Client: How does a minibinder grip a surface that mixes oily side chains with acidic ones? My target is a putative tellurium resistance protein from Gordonia, possibly a single domain of it.

Target: MRPGSGTLTDVTVRTFWDSRGSNNDADLDLSAFLLNDAGVVASDSDFVFFNNPVSTNGAVKHSGGAGGIVEETVTITLSHLPSAVTAVAVVATVYNGLGTFADLCDAVFAIEDAQLGPIVNFEINEQRPAASALVYGRIVRDGDRWILDADGTVASDLLAVAKSFGVNV

Starting 72-residue binder: RPFPRDREVLPPERYGAMFRELVFLDGRIYLALFDPETGDYWVYDSRTGNFVLLTEAELERIRRRPRRYRRR

Predicted complex (target, then binder):
């Protein structure tokens, strides 16, 4: 079987950063939003992050680790998404909103796919030093395939991002 | 489902000592203030404009962040 031209199937979004070198207690968080055709979540359970780590159908999962080099991961099994979900936004933010990505040490936002391999290696503290929240992009349906539409939109914090995707907070 | 109106309310002068979090509780996302000294969560009630204390039973139903705040 020949895969579609550049289709994503099983995506892993990762962040890494060195907690020992961070300023102002900055902490990097990873989240995902399961969006419908209107560009919003259908319910609050479609906002996947540390406090809600598994989407209703289990297609999107968040996990995090401890240690000097901190890693957070979101995994996305695209074939398991309900048909009403037409995009998954992937988001990195500074916890508590007090700092910016510049306060992190050696911070990387990465995306890889099980079939296509590494797609993104983004040095977020160097590339967006003044930002505190980044919608890196959306994994969107394109016919029968899934593609990454990287948009790079910054926001003030995760609250602002969540509101923009229809979470009623 | 709204919070009962008899909940303990966080005085606004204490907000600055708290960490902001978004909390998923019983199918809904709330803005919360986390007290790192006590472990309490205070959740925004949009009907009153107050942050109200989560009960022990409610705390058992949320997933809480491991502490990575100031350690030195």

Consultant: It has to cover the nonpolar groups while leaving the carboxylates with water or polar partners. Every structure and binding effect here is a computer prediction, not a measurement.

Client: What about the binder mutations Glu21 to Arg, Arg63 to Gln and Arg64 to Met?

Consultant: Glu21 hydrogen-bonds to the target's Tyr95. Arg63 lies against target Phe50, Asn51 and Pro53, while Arg64 grazes that loop. Predicted affinity decreases sharply, and the design has no reliable placement. Reversing one charge and removing two may disturb both contact areas.

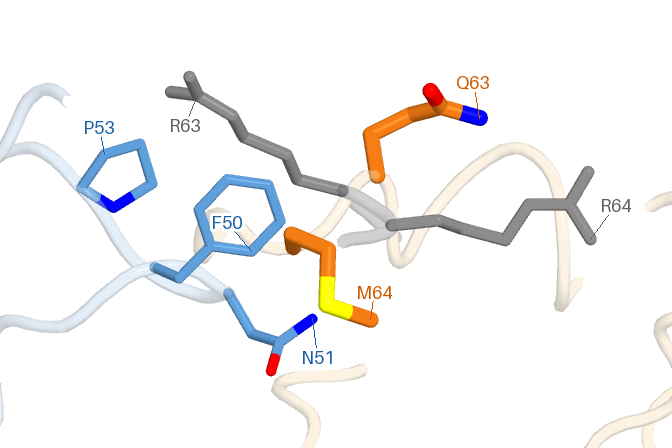
Arg63 to Gln and Arg64 to Met, overlaid on the parent pose by target Phe50, Asn51 and Pro53, with old side chains gray, new ones orange and target residues blue. Here and below, any dashes link polar atoms that lie close in one sampled model; only those that persist from model to model count as bonds in the text.

Client: And Phe19 to Met, Leu22 to Arg and Phe24 to Tyr?

Consultant: All sit on the binder's first strand. Phe19 touches the target's Tyr95 and Asn96, Leu22 its hydrophobic patch of Phe47, Phe49, Leu158 and Leu159, and Phe24 its Asp44, Ser45, Phe49, Asn51 and Asn52. The design ranks far worse, with no dependable pose. Burying arginine's charge in that patch is the likeliest problem.

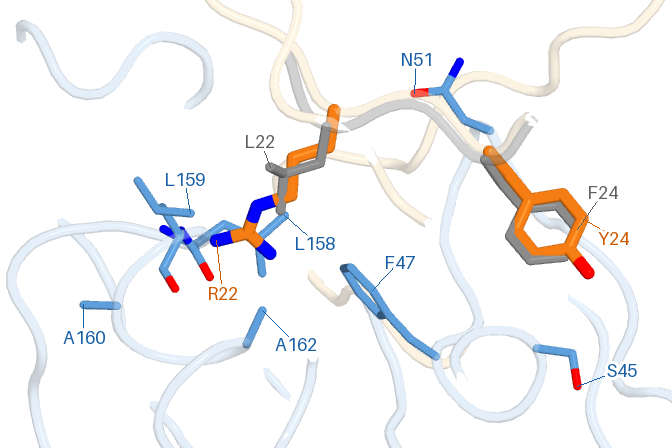
Leu22 to Arg and Phe24 to Tyr, overlaid near target Phe47, Asn51 and Leu158.

Client: Arg28 to Met, Ile29 to Asp and Arg68 to Gln?

Consultant: Arg28 brushes the target's Asp44. Ile29, on the second strand, makes a backbone hydrogen bond to Asp44 and nestles against target Phe47, Phe49, Val167 and Val169. Arg68 pairs with target Asp27 and Glu72. The modelled interaction gets much weaker and the placement uncertain. An aspartate probably suits neither oily neighbours nor a nearby acid.

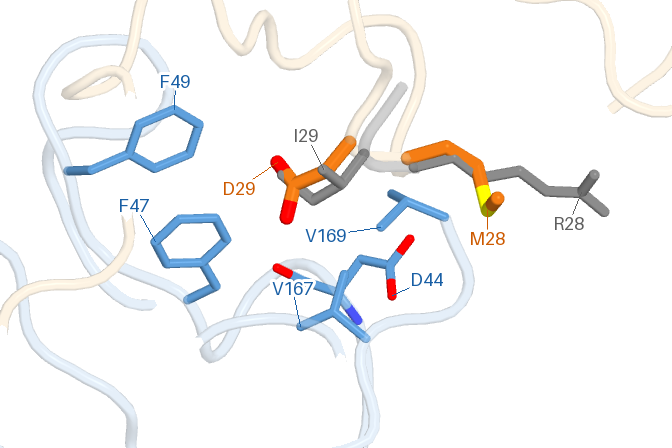
Ile29 to Asp and Arg28 to Met, overlaid near target Asp44, Phe47 and Val167.

Client: How do Arg20 to His, Val23 to His and Arg68 to Met fare?

Consultant: Arg20 forms a salt bridge with the target's Asp157 and a backbone bond to its Asn96. Val23 skims target Phe49 and Asn51, and Arg68 holds its two acids. Predicted affinity is lower. His20 and His23 hydrogen-bond to Asn96 and Asn51 respectively, but Met68 finds no lasting partner. Although binder Arg67 picks up Glu72, the lost charge pairs plausibly outweigh the gains.

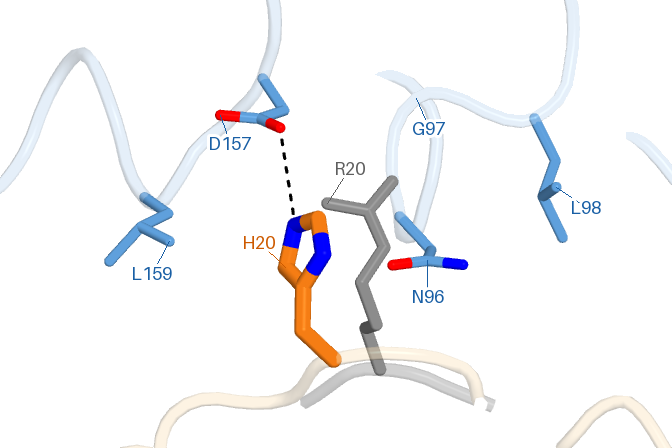
Arg20 to His beside target Asn96 and Asp157.

Client: Suppose Leu22 to Phe comes with Phe24 to Leu?

Consultant: Leu22 occupies the target's hydrophobic patch, and Phe24 spreads from its Asp44 to Asn52. By the model, this design is much less likely to bind. Phe22 keeps the patch and reaches target Val169, but Leu24 retains only Asn52. Losing the ring's broad coverage may be costly.

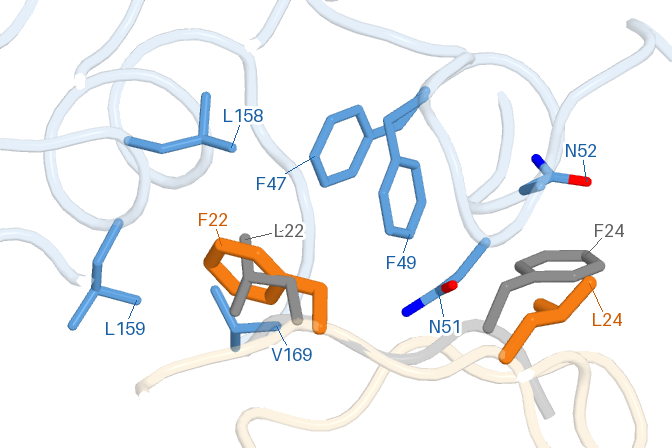
Leu22 to Phe and Phe24 to Leu among target Phe47, Phe49 and Asn52.

Client: Ile29 to Leu with Arg65 to Ser?

Consultant: Ile29 meets the target's Phe47 and neighbouring valines. Arg65, in the binder's tail, bridges target Asp27 and Asp29 and leans on Phe50 and Tyr95. Predicted affinity is far lower, without a trustworthy pose. Serine cannot replace those salt bridges, and leucine branches differently, so either could be responsible.

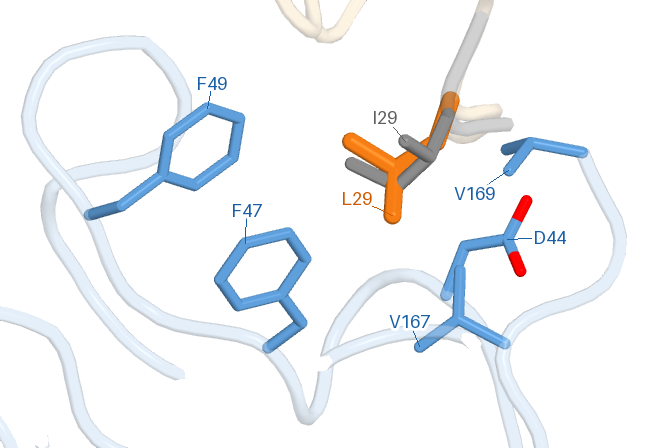
Ile29 to Leu near target Phe47, Val167 and Val169.

Client: What happens with Leu22 to Pro and Arg70 to Lys?

Consultant: Leu22 covers the hydrophobic patch, while Arg70 holds the target's Asp25 through a salt bridge and a backbone bond. The design ranks worse. Pro22 still touches the patch, but Lys70 only grazes Asp25. Charge alone may not replace arginine's forked hydrogen-bonding group, and proline may strain the strand.

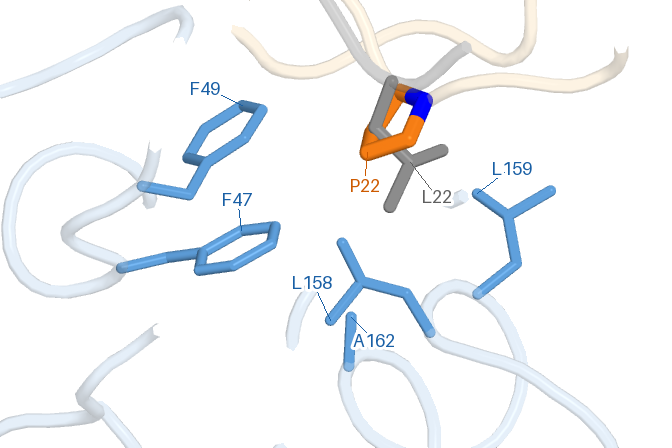
Leu22 to Pro against target Phe47, Phe49, Leu158 and Leu159.

Client: And Arg20 to Ala with Leu22 to Ile?

Consultant: Arg20 engages the target's Asp157 and Asn96, next to Leu22's patch. Predicted affinity decreases steeply. Ala20 makes no stable contact, Ile22 misses target Phe47, and binder Phe19 loses target Tyr95. The strand seems to loosen at several points together.

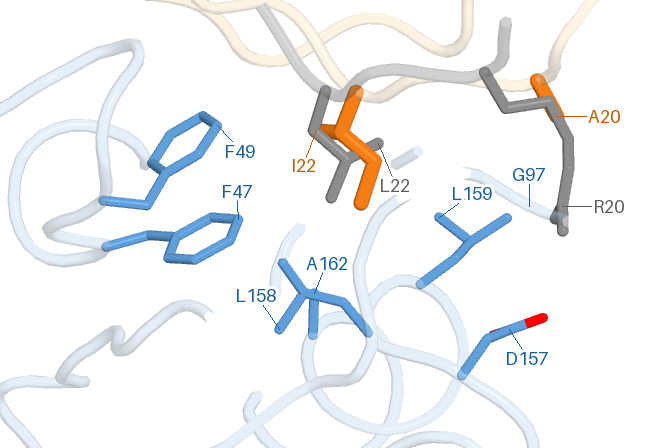
Leu22 to Ile and Arg20 to Ala near target Phe47 and Asp157.

Client: In the tail, Pro66 to Arg and Arg70 to His?

Consultant: Pro66 rests on the target's Phe50, and Arg70 pairs with its Asp25. The modelled interaction gets far weaker, and no convincing complex emerges. Proline may steady this loop, and a mostly neutral histidine is a poor substitute in a salt bridge.

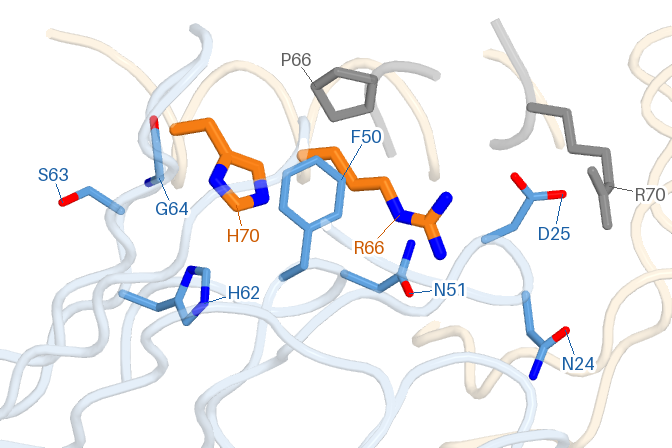
Arg70 to His and Pro66 to Arg, overlaid near target Asp25 and Phe50.

Client: What about Tyr30 to Trp, Arg64 to Phe and Arg68 to Tyr?

Consultant: Tyr30 lightly touches the target's Val169, Arg64 its Phe50 and Asn51, and Arg68 pairs with its Asp27 and Glu72. This design ranks much worse. Trp30 and Phe64 have no consistent partners, Tyr68 just brushes target Tyr95, and binder Phe19 loses that ring. The aromatics apparently add little to offset the missing salt bridges.

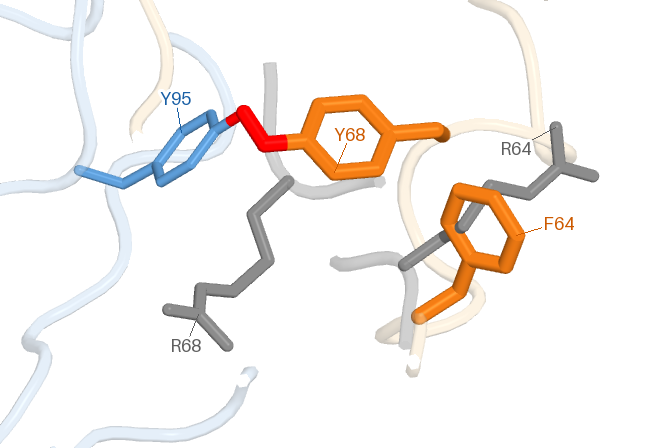
Arg68 to Tyr and Arg64 to Phe near target Tyr95, with the parent overlaid on the new pose.

Client: Arg65 to Ile and Tyr69 to Lys?

Consultant: Arg65 bridges the target's Asp27 and Asp29, while Tyr69 both packs against and hydrogen-bonds to its Tyr95. Binding is much less likely by the model, which cannot place the design securely. I suspect isoleucine suits the acids poorly, and lysine lacks the ring that meets Tyr95.

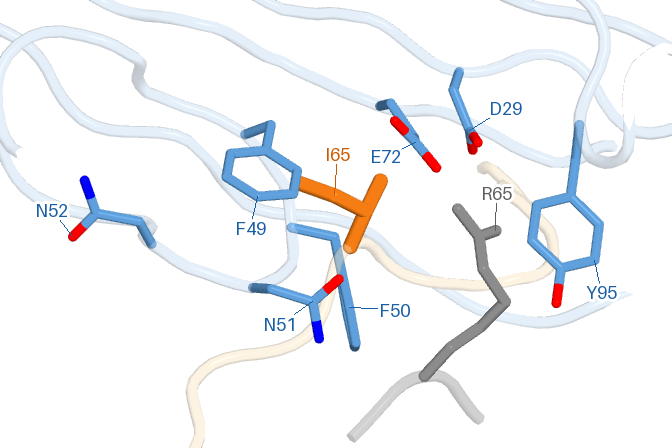
Arg65 to Ile, overlaid near target Asp29, Phe50 and Tyr95.

Client: And Pro66 to Arg alongside Tyr69 to Phe?

Consultant: Pro66 contacts the target's Phe50, and Tyr69 its Tyr95. Predicted affinity is much lower, and the pose is unresolved. Phenylalanine lacks the hydroxyl for hydrogen bonding, but Arg66 also appears in an earlier losing design and could be the cause.

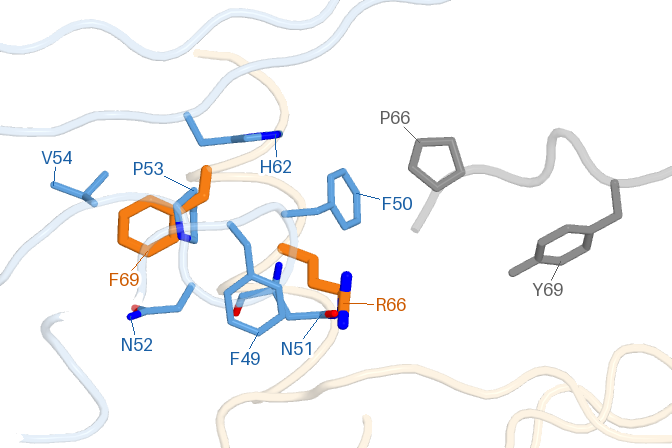
Tyr69 to Phe and Pro66 to Arg, overlaid near target Phe49, Phe50 and Asn51.

Client: How about Leu22 to Met, Ile29 to Phe and Pro66 to Ile?

Consultant: Leu22 and Ile29 share the target's Phe47 and Phe49, and Pro66 meets its Phe50. The design ranks far worse, with no credible placement. All three stay nonpolar, so shape probably matters: Phe29 may crowd its niche, or the tail may miss proline's rigidity.

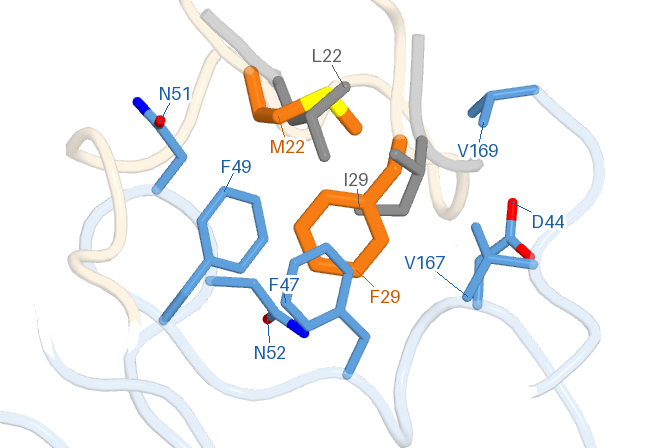
Ile29 to Phe and Leu22 to Met, overlaid near target Phe47, Phe49 and Val169.

Client: Arg20 to Asp with Leu22 to Phe?

Consultant: Arg20 pairs with the target's Asp157, and Leu22 sits in the patch. The modelled interaction gets considerably weaker. Phe22 again reaches target Val169, while Asp20 merely skims Tyr95. Repulsion from Asp157 is plausible, though both designs carrying Phe22 lose heavily, so it remains suspect too.

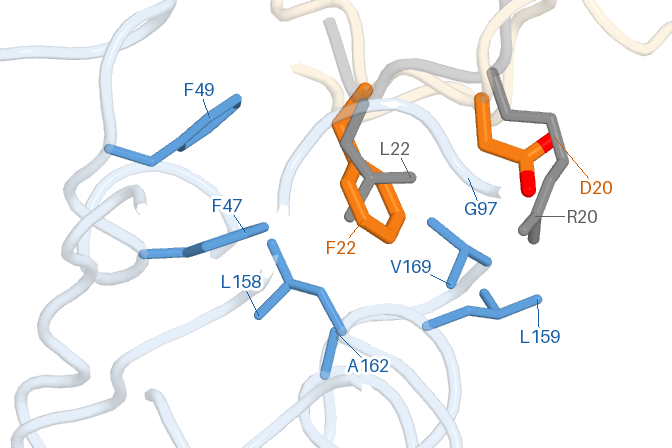
Leu22 to Phe and Arg20 to Asp near target Phe47, Leu159 and Val169.

Client: Ile29 to Asn and Arg65 to His?

Consultant: Ile29 packs on the target's phenylalanines and valines, and Arg65 pairs with its aspartates. Predicted affinity decreases greatly, leaving the pose in doubt. A polar amide likely fits the oily niche badly, and histidine offers less reach and charge.

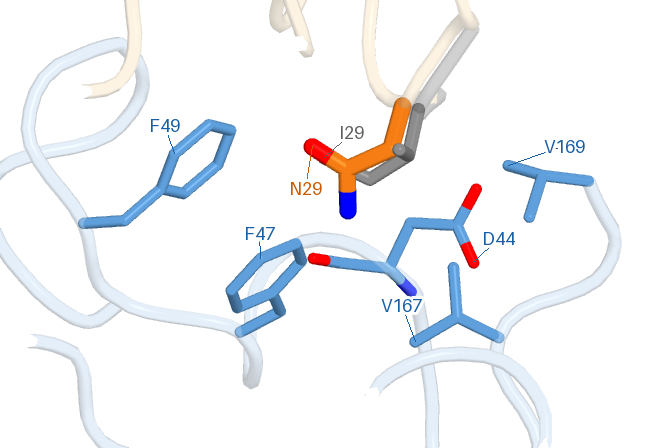
Ile29 to Asn, overlaid near target Phe47, Val167 and Val169.

Client: What about Pro12 to Glu and Arg28 to His?

Consultant: Pro12, in the binder's first helix, has no regular target contact, and Arg28 only brushes the target's Asp44. Predicted affinity increases, and this design becomes the parent sequence. Glu12 stays off the interface and His28 still only brushes Asp44, so the contacts do not explain the gain.

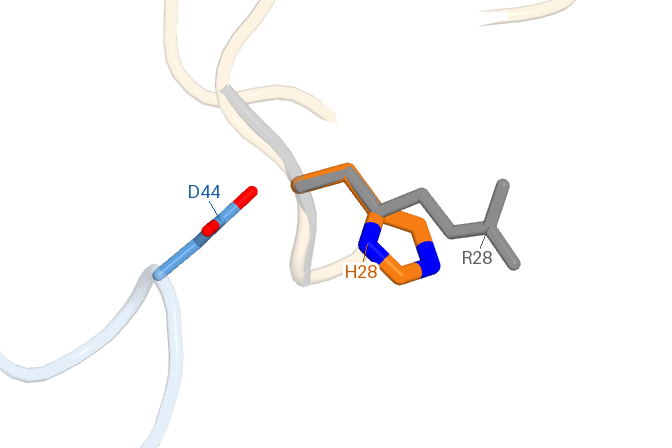
Arg28 to His beside target Asp44.

Client: From that parent sequence, Arg1 to Glu, Phe19 to Tyr and Phe24 to Glu?

Consultant: Here Arg1 forms a salt bridge with the target's Asp44. Phe19 touches its Tyr95, Asn96 and Leu98, and Phe24 its Asp44, Ser45, Asn51 and Asn52. The design ranks much worse and has no settled pose. Two new carboxylates near Asp44 would be expected to repel it.

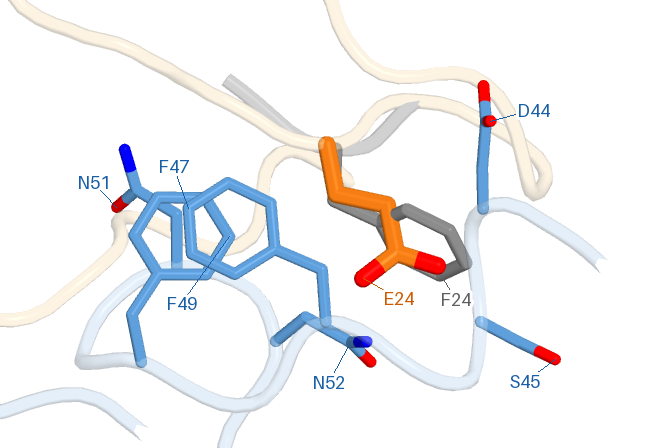
Phe24 to Glu, overlaid near target Asp44, Ser45 and Asn51.

Client: And Val23 to Ile, Ile29 to Val and Glu60 to Arg?

Consultant: Val23 skims the target's Phe49 and Asn51, Ile29 fills its niche by Phe47, and Glu60, in the second helix, has no steady partner. The modelled interaction gets stronger, so these mutations carry forward. Ile23 still only skims, and Arg60 stays clear. Val29 gives up Phe49 but keeps its other contacts. Binder Leu31 now meets target Leu159, Arg1 reaches Asn168, and Arg63 bonds to Phe50's backbone. A smaller branched residue may let the strands settle closer, though no mutation is isolated.

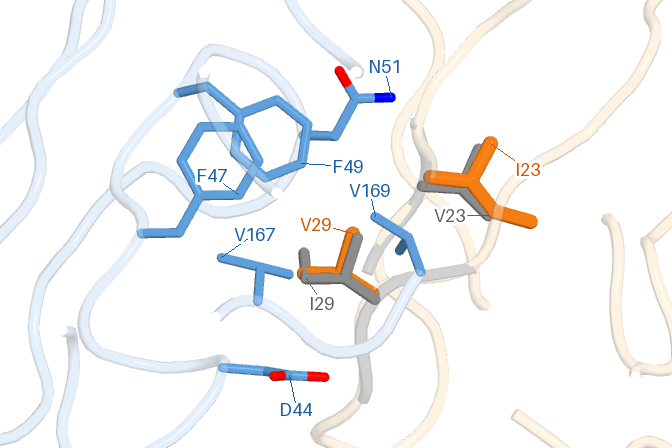
Ile29 to Val and Val23 to Ile near target Phe47, Phe49 and Val167.

Client: Which design is best overall?

Consultant: That one, combining Glu12, Ile23, His28, Val29 and Arg60. It ranks far better than the start and has a confidently predicted interface.

Final binder: RPFPRDREVLPEERYGAMFRELIFLDGHVYLALFDPETGDYWVYDSRTGNFVLLTEAELRRIRRRPRRYRRR

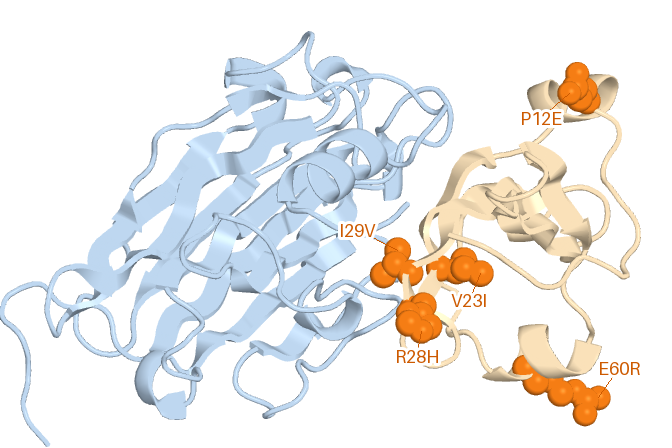
The final complex, with the target pale blue, the binder pale orange and changed side chains as orange spheres.

Client: So what does this target want from a binder?

Consultant: The predictions favor nonpolar strand residues flanked by arginines, though grouped mutations leave individual contributions uncertain. Binder Leu22 and a compact, beta-branched residue at 29 cover the target's patch around Phe47, with Phe24's ring alongside. Binder Phe19, Glu21 and Tyr69 meet target Tyr95, and Arg63 lies along target Phe50 to Pro53.

For the target's acids, the predictions favor binder Arg1 at Asp44, Arg20 at Asp157, and an arginine-rich tail that keeps Pro66. In the final pose, Arg65, Arg67, Arg68 and Arg72 share target Asp25, Asp27, Asp29 and Glu72. The predictions argue against polar or bulkier residues in the hydrophobic patch, carboxylates facing the target's acids, and replacing salt-bridging arginines.